Interviewer: The target is an MmcQ/YjbR family DNA-binding protein from a Planctomycetales bacterium: MADFGFVRNFALSLPNARERSCYGTPAFYVGRTLFARFLNDGDSIVVKIDERDRERRMAADPQVFSVTDHYLNYPMMIVRLSAVDDDDLQELLRDACKVAAS

The starting design is an 88-residue minibinder: MSKEEIEKLIKKAEKRLNRKLKKYGLSQYKIYIEDDKENERVILIVVDKNGKEVARDILPYDEAVDVFKDEGKEERNQFYNLMAEIPP

Computed backbone of the complex, before any changes:
């Protein structure tokens, strides 16, 4: 089971990833593009993801992956850390970072 | 770039970002771009309907010029970054 500490360490291990400790919650960037951030519920993150992959993930595991109306038109997805498989989480963060870098 | 050019750039960008909020049904928020001339930066601030700050970002002038020079990919990414910082 992953927690915010694991996410932070893994995100910062990715190529060119930086953390910005701005007003709000911690967020992770490549250049000027955010690819992940913590939510203030203590259990969720938001990751950058394209619409097709998001639809696939949410259909397969709706208790783990979600979007609010707020995020519906953006390439972002909410991930519940207490429910997500660790390998899926790492793949999601790697993919988000890769898309942000391109 | 002159101070006058920066002021015009950020005023136009502020209008575009707020128009995008309205287009996406997010009119409960408002975006301000403040000019921090002393530190040669701009400060992007998102407030909710009660005036509470819910997100911010700081861009040095050279980054702000690059991001806001036109309505393109960089400005769209900046908008997404701000929206992603707002608590759900």
């Amino acid at each position: 089971m992953a927690d915010f500490g694991f996410v932070r360490n893994f995100a910062l291990s990715l190529p060119n990833a930086r953390e910005r400790s701005c007003y709000g919650t911690p967020a992770f960037y490549v250049g000027r593009t955010l690819f992940a951030r913590f939510l203030n519920d203590g259990d969720s993150i938001v990751v950058k993801i394209d619409e097709r992959d998001r639809e696939r993930r949410m259909a397969a595991d709706p208790q783990v992956f979600s979007v609010t109306d707020h995020y519906l038109n953006y390439p972002m997805m909410i991930v519940r850390l207490s429910a997500v498989d660790d390998d899926d989480l790492q793949e999601l963060l790697r993919d988000a970072c890769k898309v942000a870098a391109s | 770039m002159s101070k006058e050019e920066i002021e015009k750039l950020i005023k136009k960008a502020e209008k575009r970002l707020n128009r995008k909020l309205k287009k996406y049904g997010l009119s409960q928020y408002k975006i301000y771009i403040e000019d921090d001339k002393e530190n040669e930066r701009v400060i992007l601030i998102v407030v909710d309907k009660n005036g509470k700050e819910v997100a911010r970002d700081i861009l040095p002038y050279d980054e702000a010029v690059d991001v806001f020079k036109d309505e393109g990919k960089e400005e769209r990414n900046q908008f997404y970054n701000l929206m992603a910082e707002i608590p759900p």

How does it sit on the target?

Designer: It cannot be placed with any confidence. All structures and binding outcomes here are computational estimates, and none has been measured. Each design is compared with the best so far, called the reference.

Interviewer: Binder L26 lies in a loop, with no reliable contacts. Is a gain, a loss or no change predicted from L26→P?

Designer: A gain, and this becomes the reference. The binder now has a defined placement, with P26 against target H70. Proline restricts the backbone, so it may hold the loop in a shape that suits this surface.

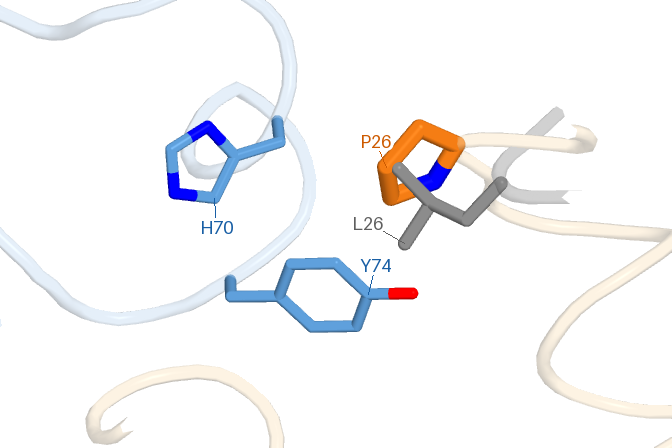
Binder L26→P, with the old side chain in gray, the new one in orange, and target H70 and Y74 in blue. In every panel, a dashed line is a polar contact in that particular model; a bond that most other predictions lack is treated as absent in the text.

Interviewer: Binder Y24, in helix 1, makes a backbone hydrogen bond to target N73 and rests on target Y74. What happens to predicted affinity with Y24→F?

Designer: It holds about steady, so the reference stays. F24 leans on target N73, while binder G25 loses its backbone bond to target Y74 and binder P26 leaves target H70. The tyrosine hydroxyl appears dispensable.

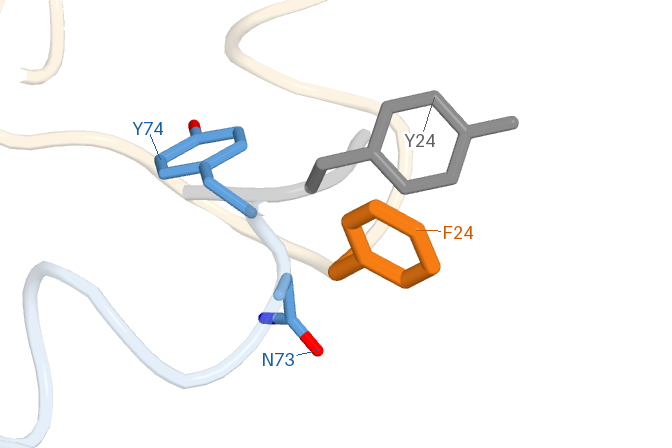
Binder Y24→F beside target N73 and Y74.

Interviewer: In helix 3, binder E74 only grazes target R32. Is E74→D expected to outperform the reference at binding?

Designer: No, they perform alike, and it is not kept. The shorter acid forms a salt bridge with target R32, and binder R56 and N81 gain contacts with target Y23 and L34, respectively. Salt bridges often add little where water competes for the charges, which may apply here.

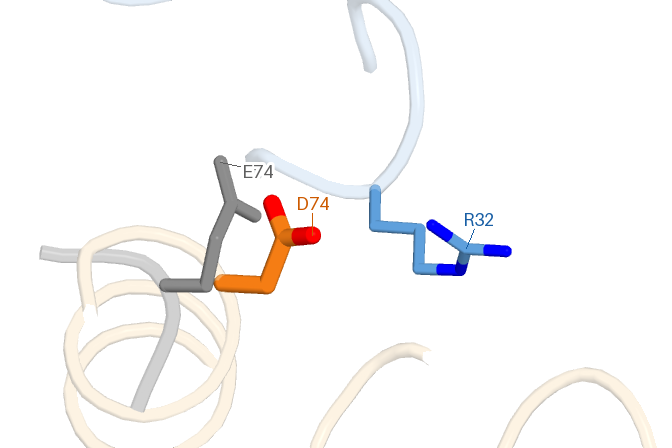
Binder E74→D with target R32.

Interviewer: Binder F79, also in helix 3, lies against target Y74. Is the F79→H design predicted to bind less well than the reference?

Designer: Yes, less well. The binder shifts, and H79 makes backbone-mediated hydrogen bonds with target T33 and S102. Some packing appears elsewhere, but binder Y24 comes off target Y74 and binder E53 off target Y23. The more polar histidine probably suits the tyrosine ring less than phenylalanine does.

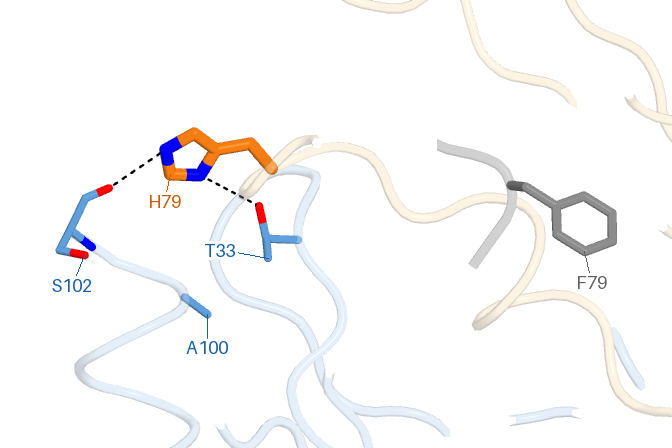
Binder F79→H with target T33, A100 and S102, the old binder overlaid on the new pose.

Interviewer: Binder A84, in helix 3, nestles against target L34 and M76, with backbone hydrogen bonds to target R37 and Y71. Does A84→D retain, exceed or fall short of the reference's predicted binding?

Designer: It falls far short, and the binder has no dependable placement. The likely cause is that a larger, charged side chain enters a snug hydrophobic site, where shedding its water is costly.

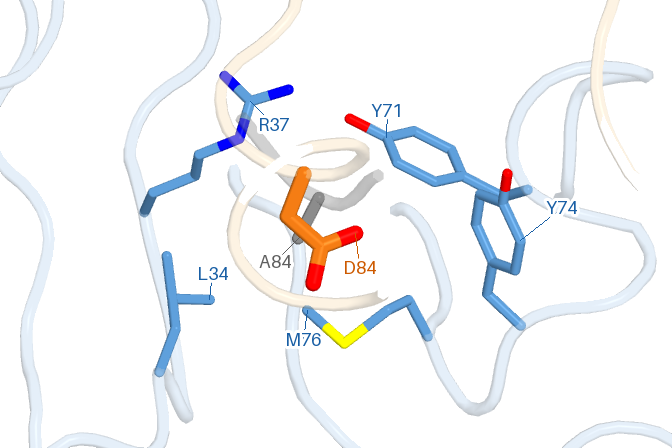
Binder A84→D among target L34, R37, Y71, Y74 and M76.

Interviewer: On the same helix, binder N81 hydrogen-bonds to the backbone of target R32 and L34. What is computed for N81→I: gain, loss or no change?

Designer: A loss, with the arrangement of the complex now uncertain. Isoleucine's side chain cannot form hydrogen bonds, so it probably leaves those backbone groups without a partner.

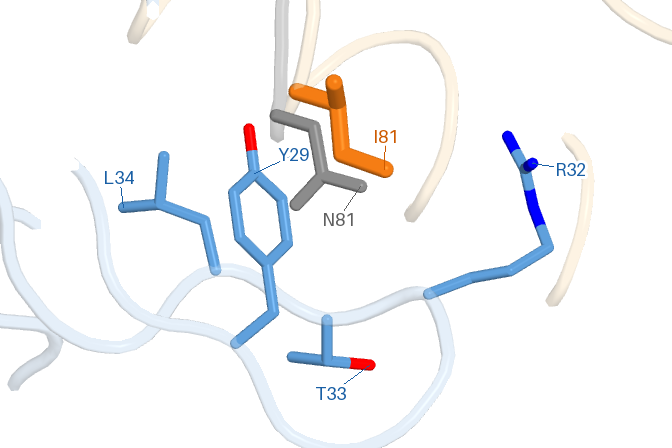
Binder N81→I near target Y29, R32, T33 and L34.

Interviewer: Binder P26 touches target H70, while binder E85, in helix 3, contacts target C22 and hydrogen-bonds to target Y29. How does modelled affinity respond to P26→R with E85→K?

Designer: It falls, and no reliable contacts can be assigned. Freeing the loop could be responsible, as could reversing the charge at binder position 85, but this design cannot separate them.

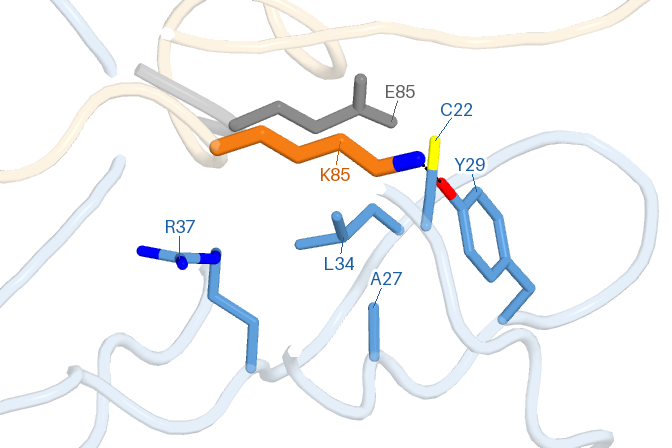
Binder E85→K with target C22, Y29, L34 and R37.

Interviewer: Binder E63, in helix 2, brushes target R32, and binder K73, in helix 3, hydrogen-bonds to the backbone of target S102. Does E63→Q with K73→S beat the reference in predicted binding?

Designer: No, it underperforms. Q63 remains marginal and S73 has no lasting contact, although binder E85 gains a backbone bond to target R37. Serine may be too short to replace lysine, but neither substitution is isolated.

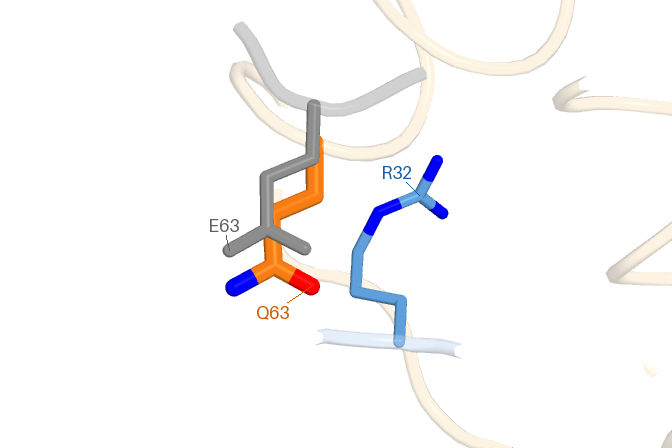
Binder E63→Q beside target R32.

Interviewer: Back to binder N81 and its bonds to the backbone of target R32 and L34. Is N81→F expected to weaken binding?

Designer: Yes, it is predicted to bind less well, and its position on the target is unresolved. An aromatic ring and a branched aliphatic group both fare worse than asparagine, which suggests that the polar amide matters. The ring may also crowd the site.

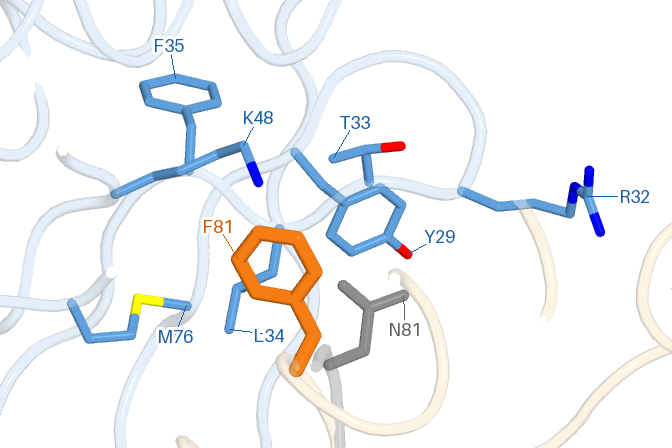
Binder N81→F amid target R32, T33, L34, F35, K48 and M76.

Interviewer: Binder M83, in helix 3, rests on target Y74. Does M83→K match, surpass or trail the reference in computed binding?

Designer: It trails by a wide margin, with no trustworthy placement. Lysine is long and flexible like methionine, but its charged tip is probably poorly tolerated in this largely nonpolar patch.

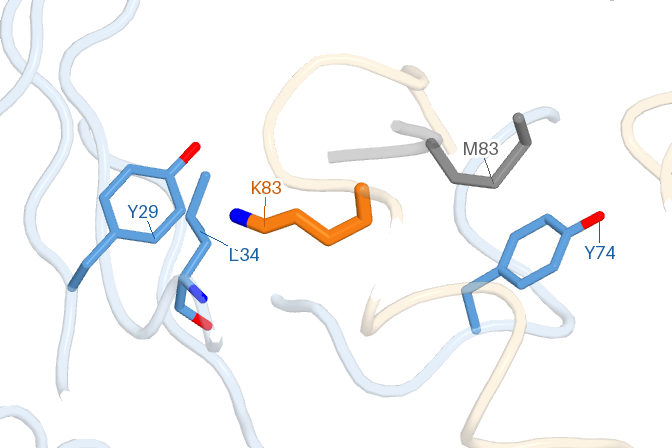
Binder M83→K, superimposed on the earlier design's pose, with target Y29, L34 and Y74.

Interviewer: Binder A55, in strand 3, makes a backbone hydrogen bond to target Y23, and binder M83 again starts against target Y74. Predicted gain, loss or no change from A55→G with M83→I?

Designer: A large gain, and both enter the reference. G55 has no persistent contact, while I83 fits against target Y71, Y74 and M76. Binder Q28 and P87 gain hydrogen bonds to target H70, and binder E85 lets go of target C22 and Y29. Branched isoleucine plausibly fills the hydrophobic patch better, though the glycine may contribute too.

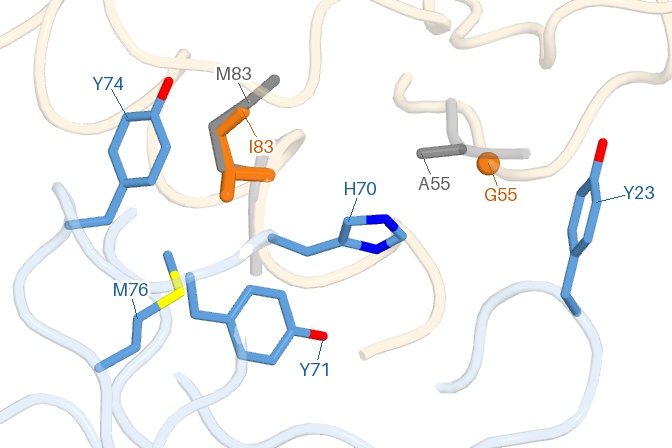
Binder M83→I and A55→G with target Y23, H70, Y71, Y74 and M76.

Interviewer: Binder Y24 still meets target N73 and Y74, while binder E85 now just skims target R37. What happens to predicted affinity with Y24→E and E85→K?

Designer: It stays about level, and neither is carried forward. E24 keeps the backbone bond to target N73 without the ring packing, and K85 hydrogen-bonds to target Y29. Binder D57 trades a salt bridge with target R20 for a hydrogen bond to target Y29. These changes may offset one another.

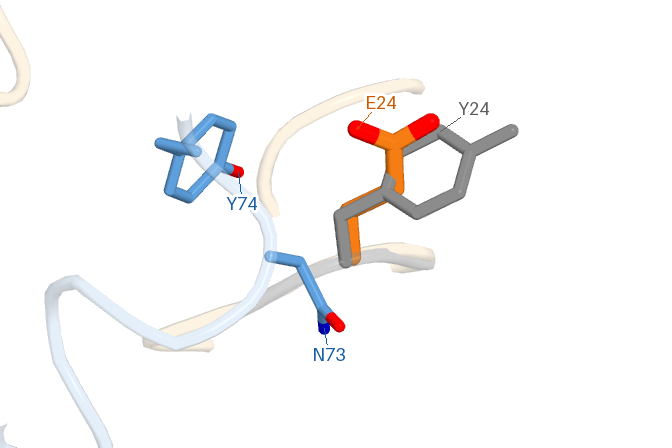
Binder Y24→E next to target N73 and Y74.

Interviewer: Binder V54, in strand 3, has no consistent contact with the target. Is V54→T predicted to outperform the reference?

Designer: No, it underperforms badly. T54 scarcely reaches target Y23, yet binder Y24 loses its packing on target Y74, and binder Q28 and Y29 lose target H70. The local contacts don't explain this. Perhaps a polar group disturbs the binder's own packing.

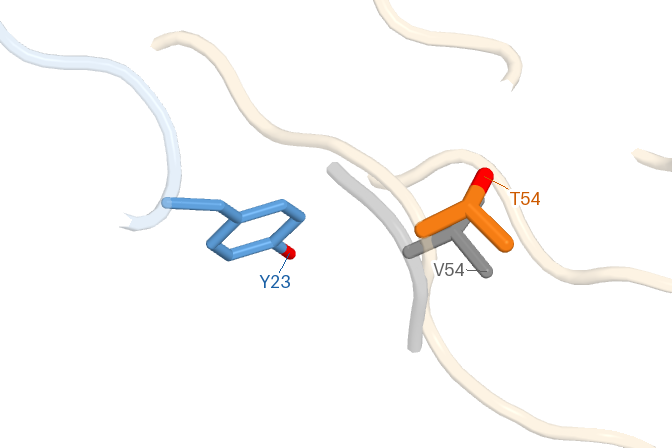
Binder V54→T with target Y23.

Interviewer: Binder E85 has only that glancing contact with target R37. Does the E85→M design bind less well in the predictions?

Designer: No, it is predicted to bind better, and it becomes the reference. M85 settles against target C22 and Y23. A flexible, nonpolar side chain seems to use this sulfur-containing and aromatic surface better than glutamate does.

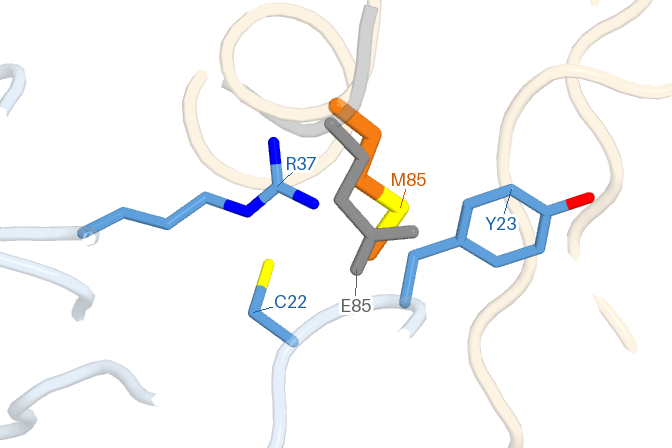
Binder E85→M alongside target C22, Y23 and R37.

Interviewer: In the loop after helix 3, binder I86 lies on target H70 and makes a backbone hydrogen bond to target Y71. Does I86→N retain, exceed or fall short of the reference's modelled binding?

Designer: It falls far short. N86 contacts target Y23 instead. Binder Q28 loses its bond to target H70, and binder A84 and P88 lose contacts with target Y71, despite new contacts from binder Y80 and I83. Isoleucine probably anchors the tail in a way that polar asparagine cannot.

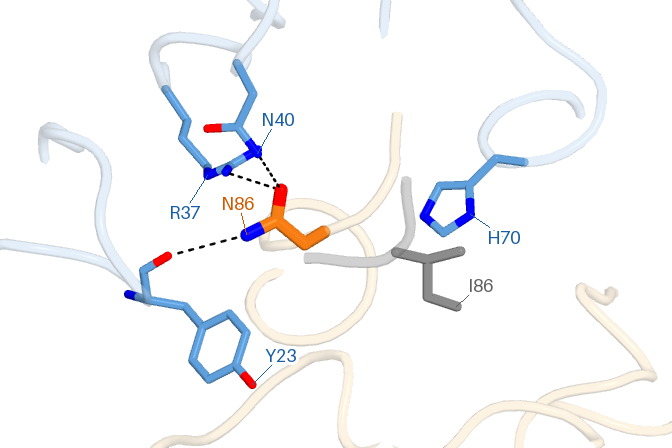
Binder I86→N with target Y23, R37, N40 and H70.

Interviewer: Binder L21, in helix 1, lightly touches target Y74, and binder I83 sits against target Y71, Y74 and M76. Is L21→I with I83→L a computed gain, a loss or neither?

Designer: A loss. I21 stays peripheral, and L83 keeps only target Y74. Binder Y80 picks up target M76, but binder Q28 and Y29 leave target H70, and binder P88 leaves target Y71. This suggests that shape matters at binder position 83, though L21→I could share the blame.

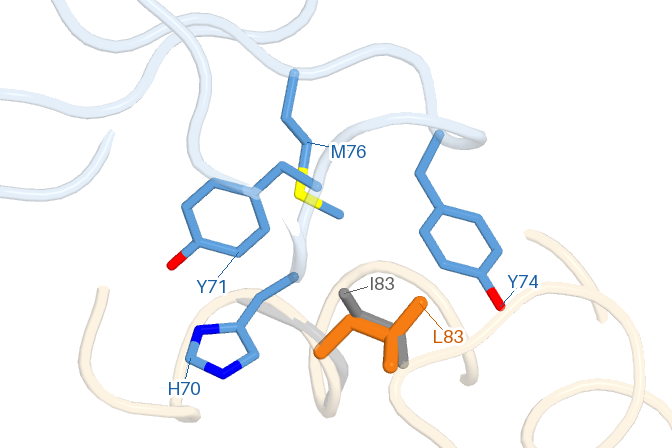
Binder I83→L with target H70, Y71, Y74 and M76.

Interviewer: Binder D66, in helix 2, is just within reach of target R32. Where does predicted affinity go with D66→A?

Designer: It holds roughly steady, and the reference is unchanged. A66 makes similarly faint contact, so the acid probably contributes little at this edge.

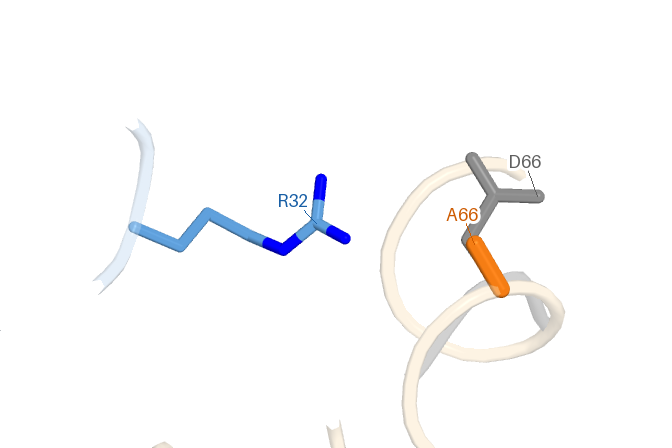
Binder D66→A near target R32.

Interviewer: Which design comes out best overall?

Designer: The one carrying L26→P, A55→G, M83→I and E85→M. It is predicted to bind far better than the start, with a confidently modelled interface.

Its sequence is: MSKEEIEKLIKKAEKRLNRKLKKYGPSQYKIYIEDDKENERVILIVVDKNGKEVGRDILPYDEAVDVFKDEGKEERNQFYNLIAMIPP

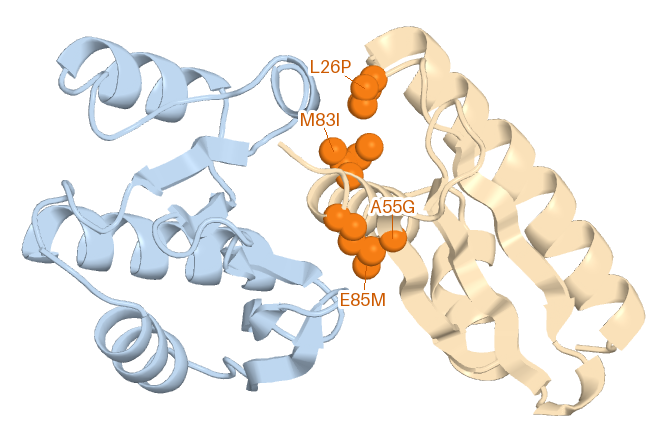
The whole final complex, with the target in pale blue, the binder in pale orange and side chains that differ from the start as orange spheres.

Interviewer: What does this target want from a binder?

Designer: The predictions favor a largely hydrophobic face on helix 3, laid over target L34, Y71, Y74 and M76. On the binder, that means phenylalanine at 79, small alanine at 84 and isoleucine at 83, although the last arrives together with G55. Binder M85 extends the packing to target C22 and Y23, while position 81 favors asparagine, whose amide can bond to the target's backbone.

They also favor loops gathered around target H70 and Y71, with proline at binder position 26 and isoleucine at 86, supported by binder Q28, Y29, P87 and P88. Binder positions 24, 66 and 74 tolerate the substitutions tried.

The predictions argue against lysine at binder position 83, aspartate at 84, more polar replacements at 79 or 86, and hydrophobic ones at 81. They also favor keeping binder V54, a reminder that a residue can matter without steadily touching the target.